Q: The target is a Pleckstrin Homology (PH) domain-containing protein from Paenibacillus.

Target sequence: MDHIAVLPYYRIQREVTGLAQEIEMNARTMTLYSDRIVTKYREFLITEVFDMSFRRMGDEGGFFYLHTSTGVFPYMVEIDPEPFIRIFQQVSIARLK

Starting minibinder: SEEERRFQREMYEAALKIATPEEAEMLRRFGPGNFQITAGFLVLKAKSDPEAAALLQKFFPNR

The predicted pose of the binder on its target:
């Protein structure tokens, strides 16, 4: 199956080591297909996703949001997701009247 | 767990104190139970904000 676009994002994992908590930044991908968006843990039909938005935090990166019929899902990104958002908009427009 | 909820709430409250009004609005929208948002906020801000870096050190001393 050929994908249309890929967005790298991070998942913050919490770990307990001795008396303290630690975090790790685990790299993940969000993959756009013509009919769906796929992550390791979830799949969204394009028709379930109403919008995508980005809020920059600090100097680089920020939070990318999927606005879906089941809620708003945040993803931490370290690159500008605007190219991915633009491609989604094109795919979404092709599916709507 | 209750311990995880307390940890997340403490981190969330600390993040709110250093956030700009716009950042605080975002934090409140997702609440103290959203670890990805609160921890991600601190990680992203710590690159340029020493107060955020200090909070990361406080909550995750072995990061």

All structures and effects on binding here are computed, so they are plausible estimates rather than measurements.

What happens when the binder takes Glu23 to Lys and Ser48 to Thr?

A: The pair is expected to reduce affinity, so the starting design remains the running best. In helix 2, Lys23 touches target Met57 as glutamate did, while Thr48 in helix 3 has no lasting partner. Binder Glu22 loses its backbone hydrogen bond to target Arg55. That arginine may repel the lysine, though neither substitution is tested alone.

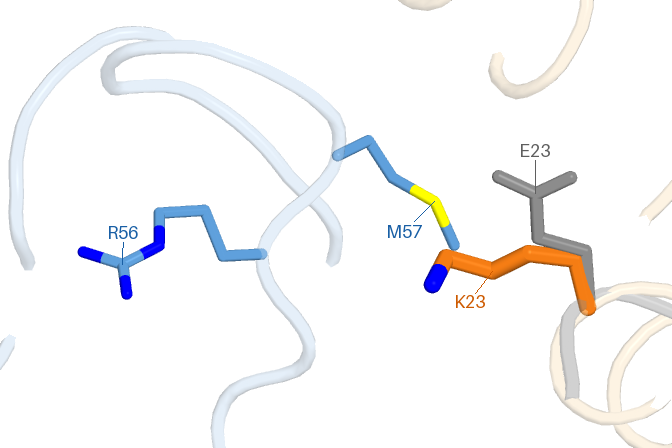
Glu23 to Lys, with the old side chain gray, the new one orange, and target Arg56 and Met57 blue. Only one of the repeated predictions is pictured each time, with dashes for its possible hydrogen bonds; a bond that most other predictions lack is treated as absent in the text.

Q: What about Met26 to Trp with Leu44 to Met?

A: Predicted affinity is about the same, and neither is kept. Trp26 in helix 2 adds contact with target Arg55 and a hydrogen bond to target Tyr65. In helix 3, Met44 retains target Gly61 and Met76 but loses Met57, Gly62 and Phe63. Gains and losses may cancel.

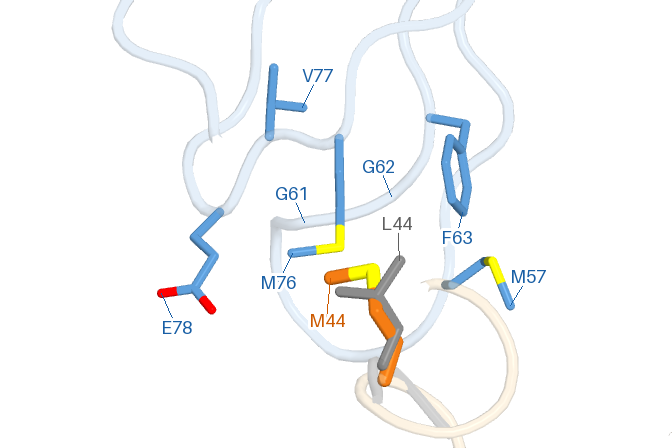
Leu44 to Met, with target Met57, Gly61, Gly62, Phe63 and Met76.

Q: And Phe35 to Glu with Lys47 to Arg, both in helix 3?

A: This trial is expected to reduce affinity and is dropped. Arg47 preserves the salt bridge to target Glu78. Glu35 forms one with target Arg14 but gives up the ring's contact with target Ile12, possibly a costly trade.

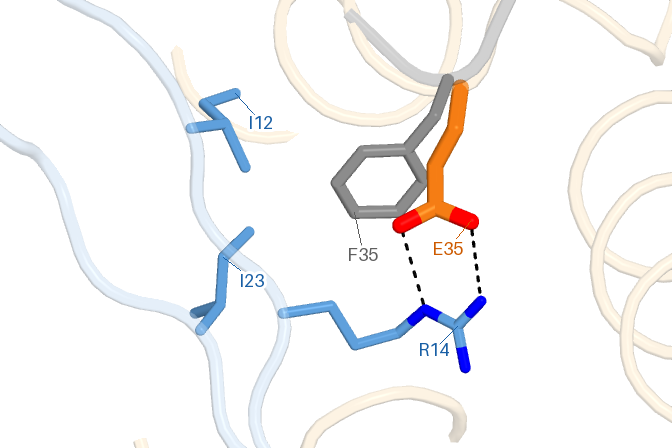
Phe35 to Glu, with target Ile12, Arg14 and Ile23.

Q: How does Glu23 to Asp fare?

A: It is expected to enhance affinity and joins the running best. The shorter side chain exchanges contact with target Met57 for a salt bridge to target Arg55, apparently placing its negative charge better.

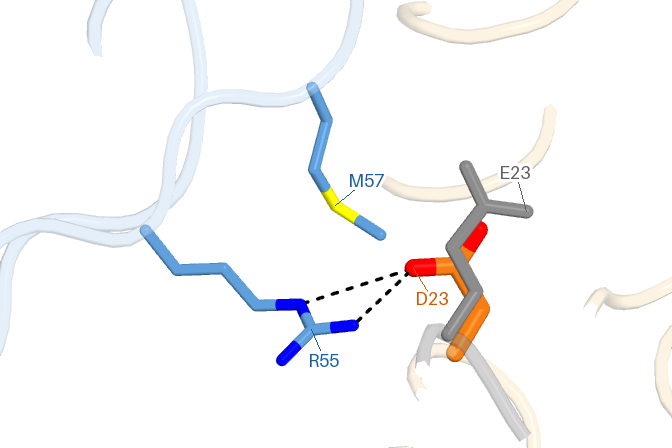
Glu23 to Asp, with target Arg55 and Met57.

Q: What does Phe35 to Glu do alone?

A: Reduced affinity is expected, so Phe35 stays. Glutamate again pairs with target Arg14 and leaves target Ile12, suggesting that an exposed salt bridge cannot replace hydrophobic cover on this strand.

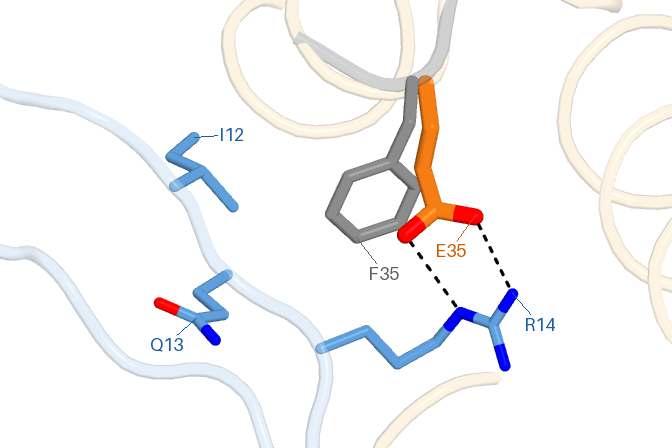
Phe35 to Glu, with target Ile12, Gln13 and Arg14.

Q: And Val43 to Trp, in helix 3?

A: Affinity is expected to hold level, and Val43 stays. Valine touches target Met25, while tryptophan also reaches target Ile23 and Met76 and hydrogen-bonds to Glu78. The contacts do not explain why this brings no benefit.

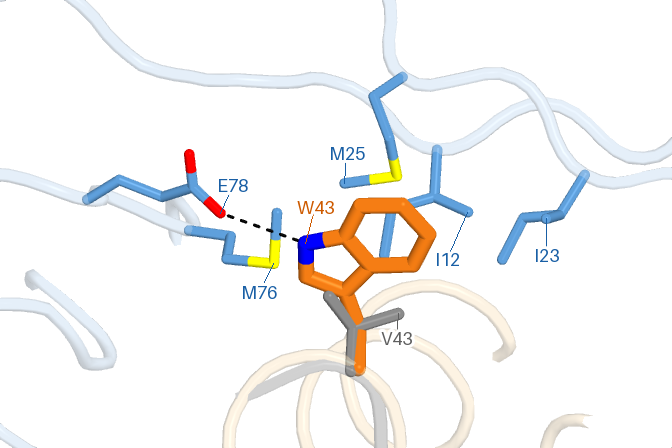
Val43 to Trp, with target Ile23, Met25, Met76 and Glu78.

Q: What follows from Gln36 to Phe with Leu44 to His?

A: They are expected to reduce affinity sharply and are discarded. The binder can no longer be placed reliably, so its new contacts are unknown. Previously, Gln36 in helix 3 hydrogen-bonds to the backbone of target Ile12, and Leu44 rests against target Met57, Phe63 and Met76. Losing that bond, putting a polar ring in that greasy patch, or both could be responsible.

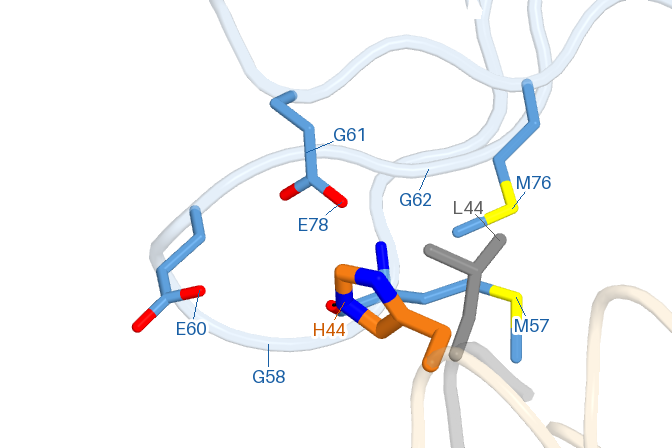
Leu44 to His, with target Met57, Gly62 and Met76.

Q: What about Met26 to Tyr?

A: The substitution is expected to reduce affinity, so Met26 remains. Tyrosine keeps methionine's contacts with target Met57 and Phe63, adding Arg55 and a hydrogen bond to Tyr65. However, binder Phe30 loses target Tyr65 and Pro74, and binder Ile37 also loses Pro74. The rigid ring may displace its neighbours.

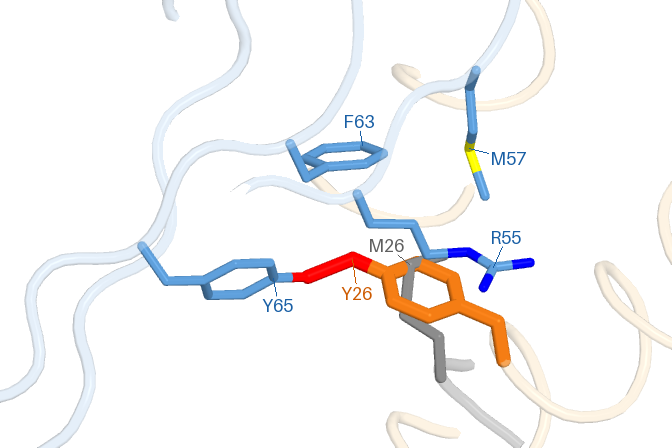
Met26 to Tyr, with target Arg55, Met57, Phe63 and Tyr65.

Q: And binder Glu22 to His with Asp23 to Trp?

A: Little change in affinity is predicted, leaving the running best as it is. The hydrogen bond and salt bridge to target Arg55 disappear, but both new residues touch it, and Trp23 also covers target Met57 and Phe63. Packing may compensate for the lost polar bonds.

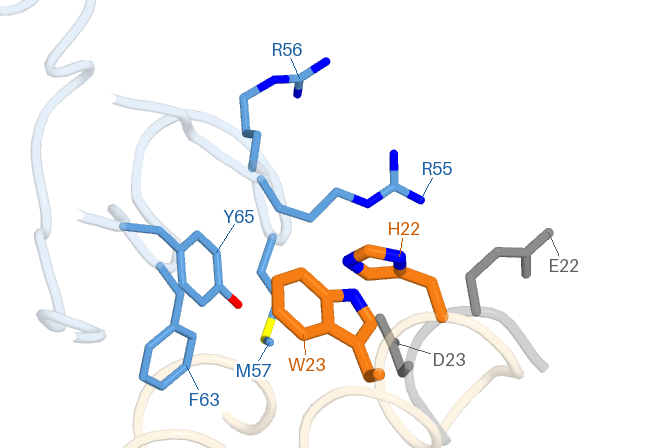
Asp23 to Trp and Glu22 to His, with target Arg55, Met57 and Phe63.

Q: How about Phe7 to Glu, in helix 1?

A: Expected affinity is similar, and Phe7 stays. The ring's packing against target Arg14 and Gln21 gives way to a hydrogen bond with Gln21, while binder Gln8 gains one to Arg14. This polar surface seems to accept either arrangement.

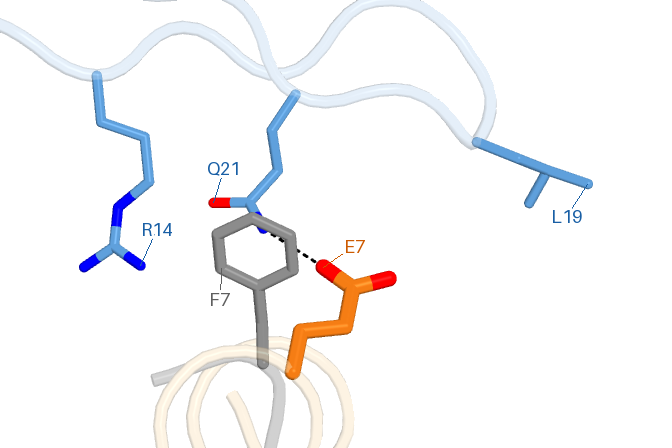
Phe7 to Glu, with target Arg14, Leu19 and Gln21.

Q: What does Gln36 to Asp do?

A: It is expected to reduce affinity and is not kept. Aspartate makes a salt bridge with target Arg11 and still touches target Ile12, but the hydrogen bond to that residue's backbone is gone. Glutamine's longer reach and amide group probably suit the strand better.

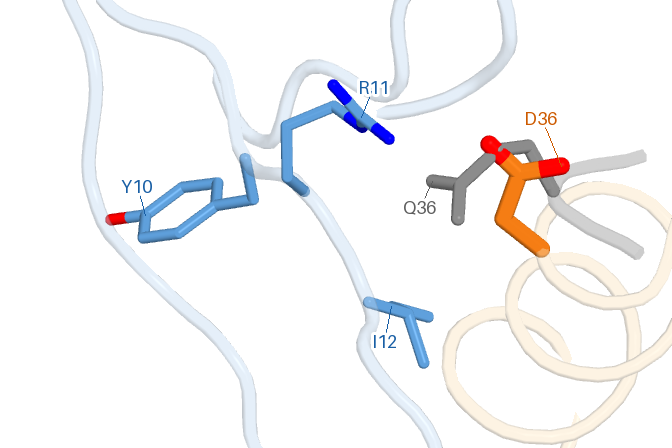
Gln36 to Asp, with target Tyr10, Arg11 and Ile12.

Q: And binder Glu22 to Trp with Asp23 to Tyr?

A: A large reduction in affinity is expected, so both are dropped. The original residues both bond to target Arg55, whereas the variant has no dependable bound structure. Two bulky rings may crowd this spot, but there are no trustworthy contacts to confirm it.

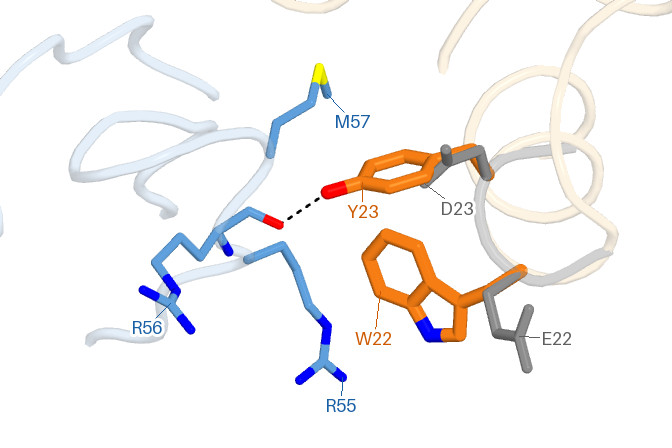
Asp23 to Tyr and Glu22 to Trp, with target Arg55, Arg56 and Met57.

Q: What about Asn62 to Gly with Arg63 to Asn, in the binder's tail?

A: Together they are expected to enhance affinity, and both enter the running best. Where Asn62 only grazes the target, glycine makes a backbone-to-backbone hydrogen bond with target Gln21. Asn63 replaces arginine's packing against target Ile23 with a hydrogen bond to its backbone, and touches target Glu22. Binder Glu3 also gains a salt bridge to target Arg14. Glycine's flexibility may help the tail settle along the strand, though the credit cannot be divided.

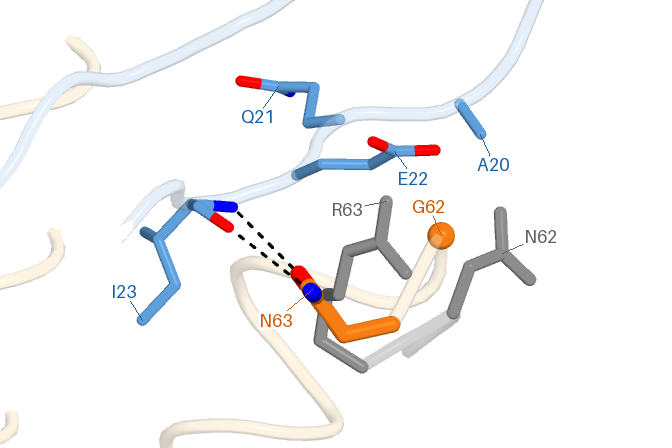
Arg63 to Asn and Asn62 to Gly, with target Gln21, Glu22 and Ile23.

Q: How do Arg29 to Phe and Val43 to Ile fare?

A: Enhanced affinity is expected, and both are carried forward. In helix 2, Phe29 meets target Val72, where arginine has no stable partner. Ile43 keeps valine's contacts with target Met25 and Met76 and adds Ile12 and Ile23. Both extend hydrophobic contact, so either could contribute.

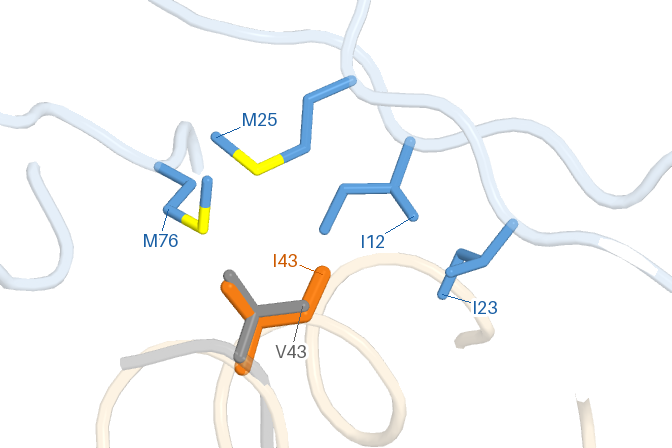
Val43 to Ile, with target Ile12, Ile23, Met25 and Met76.

Q: And Phe29 to Asp with Gly40 to Tyr?

A: This pair is expected to reduce affinity greatly and is rejected. Asp29 lets go of target Val72. In helix 3, where glycine hardly reaches the target, Tyr40 contacts a patch including target Ile12, Phe63 and Met76 and hydrogen-bonds to the backbone of Val77. Yet binder Ile43 loses target Met76, and binder Leu44 loses target Phe63. Crowding, the missing Phe29 ring, or both may explain the result.

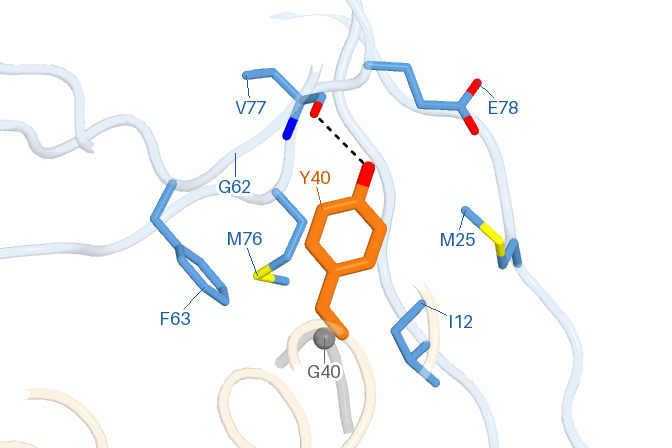
Gly40 to Tyr, with target Ile12, Met25, Phe63, Met76 and Val77.

Q: What about binder Ile37 to Val with Gly62 to Asn?

A: Affinity is expected to stay much the same, and neither is adopted. In helix 3, the smaller Val37 keeps target Pro74 but loses Phe63. Asn62 trades the backbone bond to target Gln21 for contact with target Glu22. Neither lost interaction appears essential.

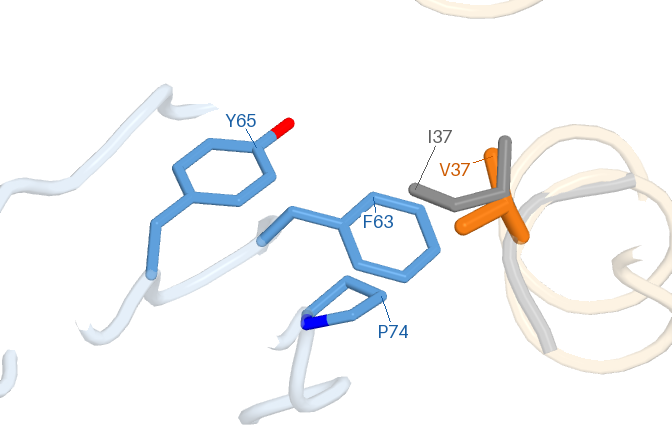
Ile37 to Val, with target Phe63, Tyr65 and Pro74.

Q: And Asp23 to Tyr with Phe60 to Gln?

A: No clear shift in affinity is predicted, so the running best stands. Tyr23 replaces the salt bridge with packing against target Arg55 and Met57 and a hydrogen bond to the backbone of Arg56. In the tail, Gln60 loses target Gln21 but bonds to the backbone of target Ile23. Tyr23 is tolerable here, hinting that its earlier setback involves Trp22.

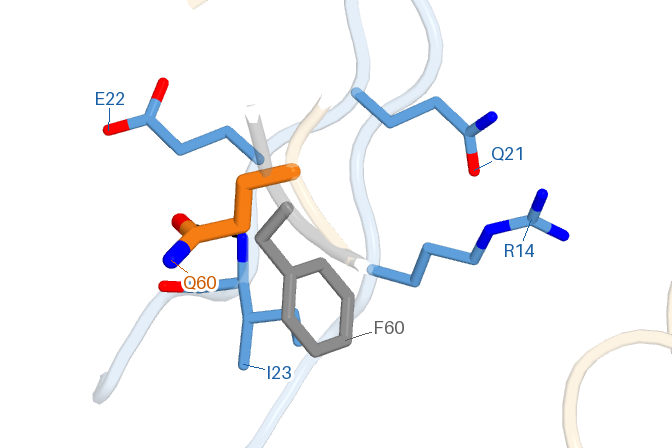
Phe60 to Gln, with target Gln21, Glu22 and Ile23.

Q: What does Phe35 to Glu do in this running best?

A: Once more it is expected to reduce affinity and is set aside. The salt bridge to target Arg14 apparently cannot repay the lost packing against target Ile12 and Gln13.

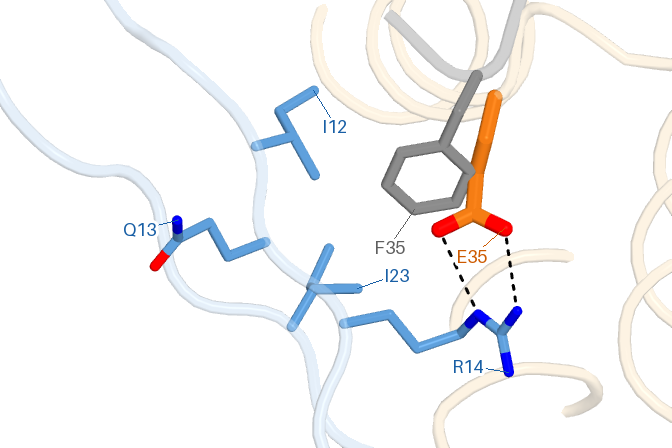
Phe35 to Glu, with target Ile12, Gln13, Arg14 and Ile23.

Q: Which design is best overall?

A: It carries Glu23 to Asp, Arg29 to Phe, Val43 to Ile, Asn62 to Gly and Arg63 to Asn. Together these are expected to enhance affinity greatly over the start, and the interface is predicted with confidence.

Final sequence: SEEERRFQREMYEAALKIATPEDAEMLRFFGPGNFQITAGFLILKAKSDPEAAALLQKFFPGN

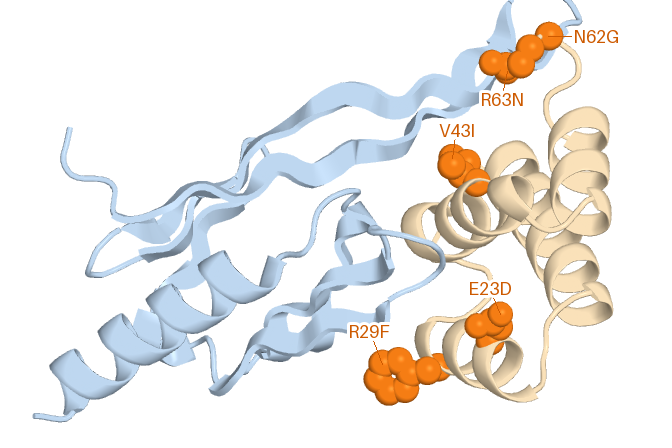
The final complex, with the target pale blue, the binder pale orange, and side chains that differ from the start as orange spheres.

Q: What does this target want from a binder?

A: The predictions favor hydrophobic side chains fitted against its strands: binder Met26 and Leu44 on target Met57 and Phe63, binder Phe29 and Phe30 around target Val72, and binder Phe35 and Ile43 on target Ile12. They also favor hydrogen bonds to the target's backbone, from binder Gln36 and a tail ending in Gly62 and Asn63. Near target Arg55, aspartate beats glutamate at binder position 23, although aromatic residues there hold level in some pairings.

They argue against acids at binder positions 35 and 36 and tyrosine at 26. The binder pairs to avoid are Lys23 with Thr48 and, above all, Phe36 with His44, Trp22 with Tyr23, and Asp29 with Tyr40. Extra contacts from a larger side chain do not ensure higher predicted affinity, especially when its neighbours lose theirs.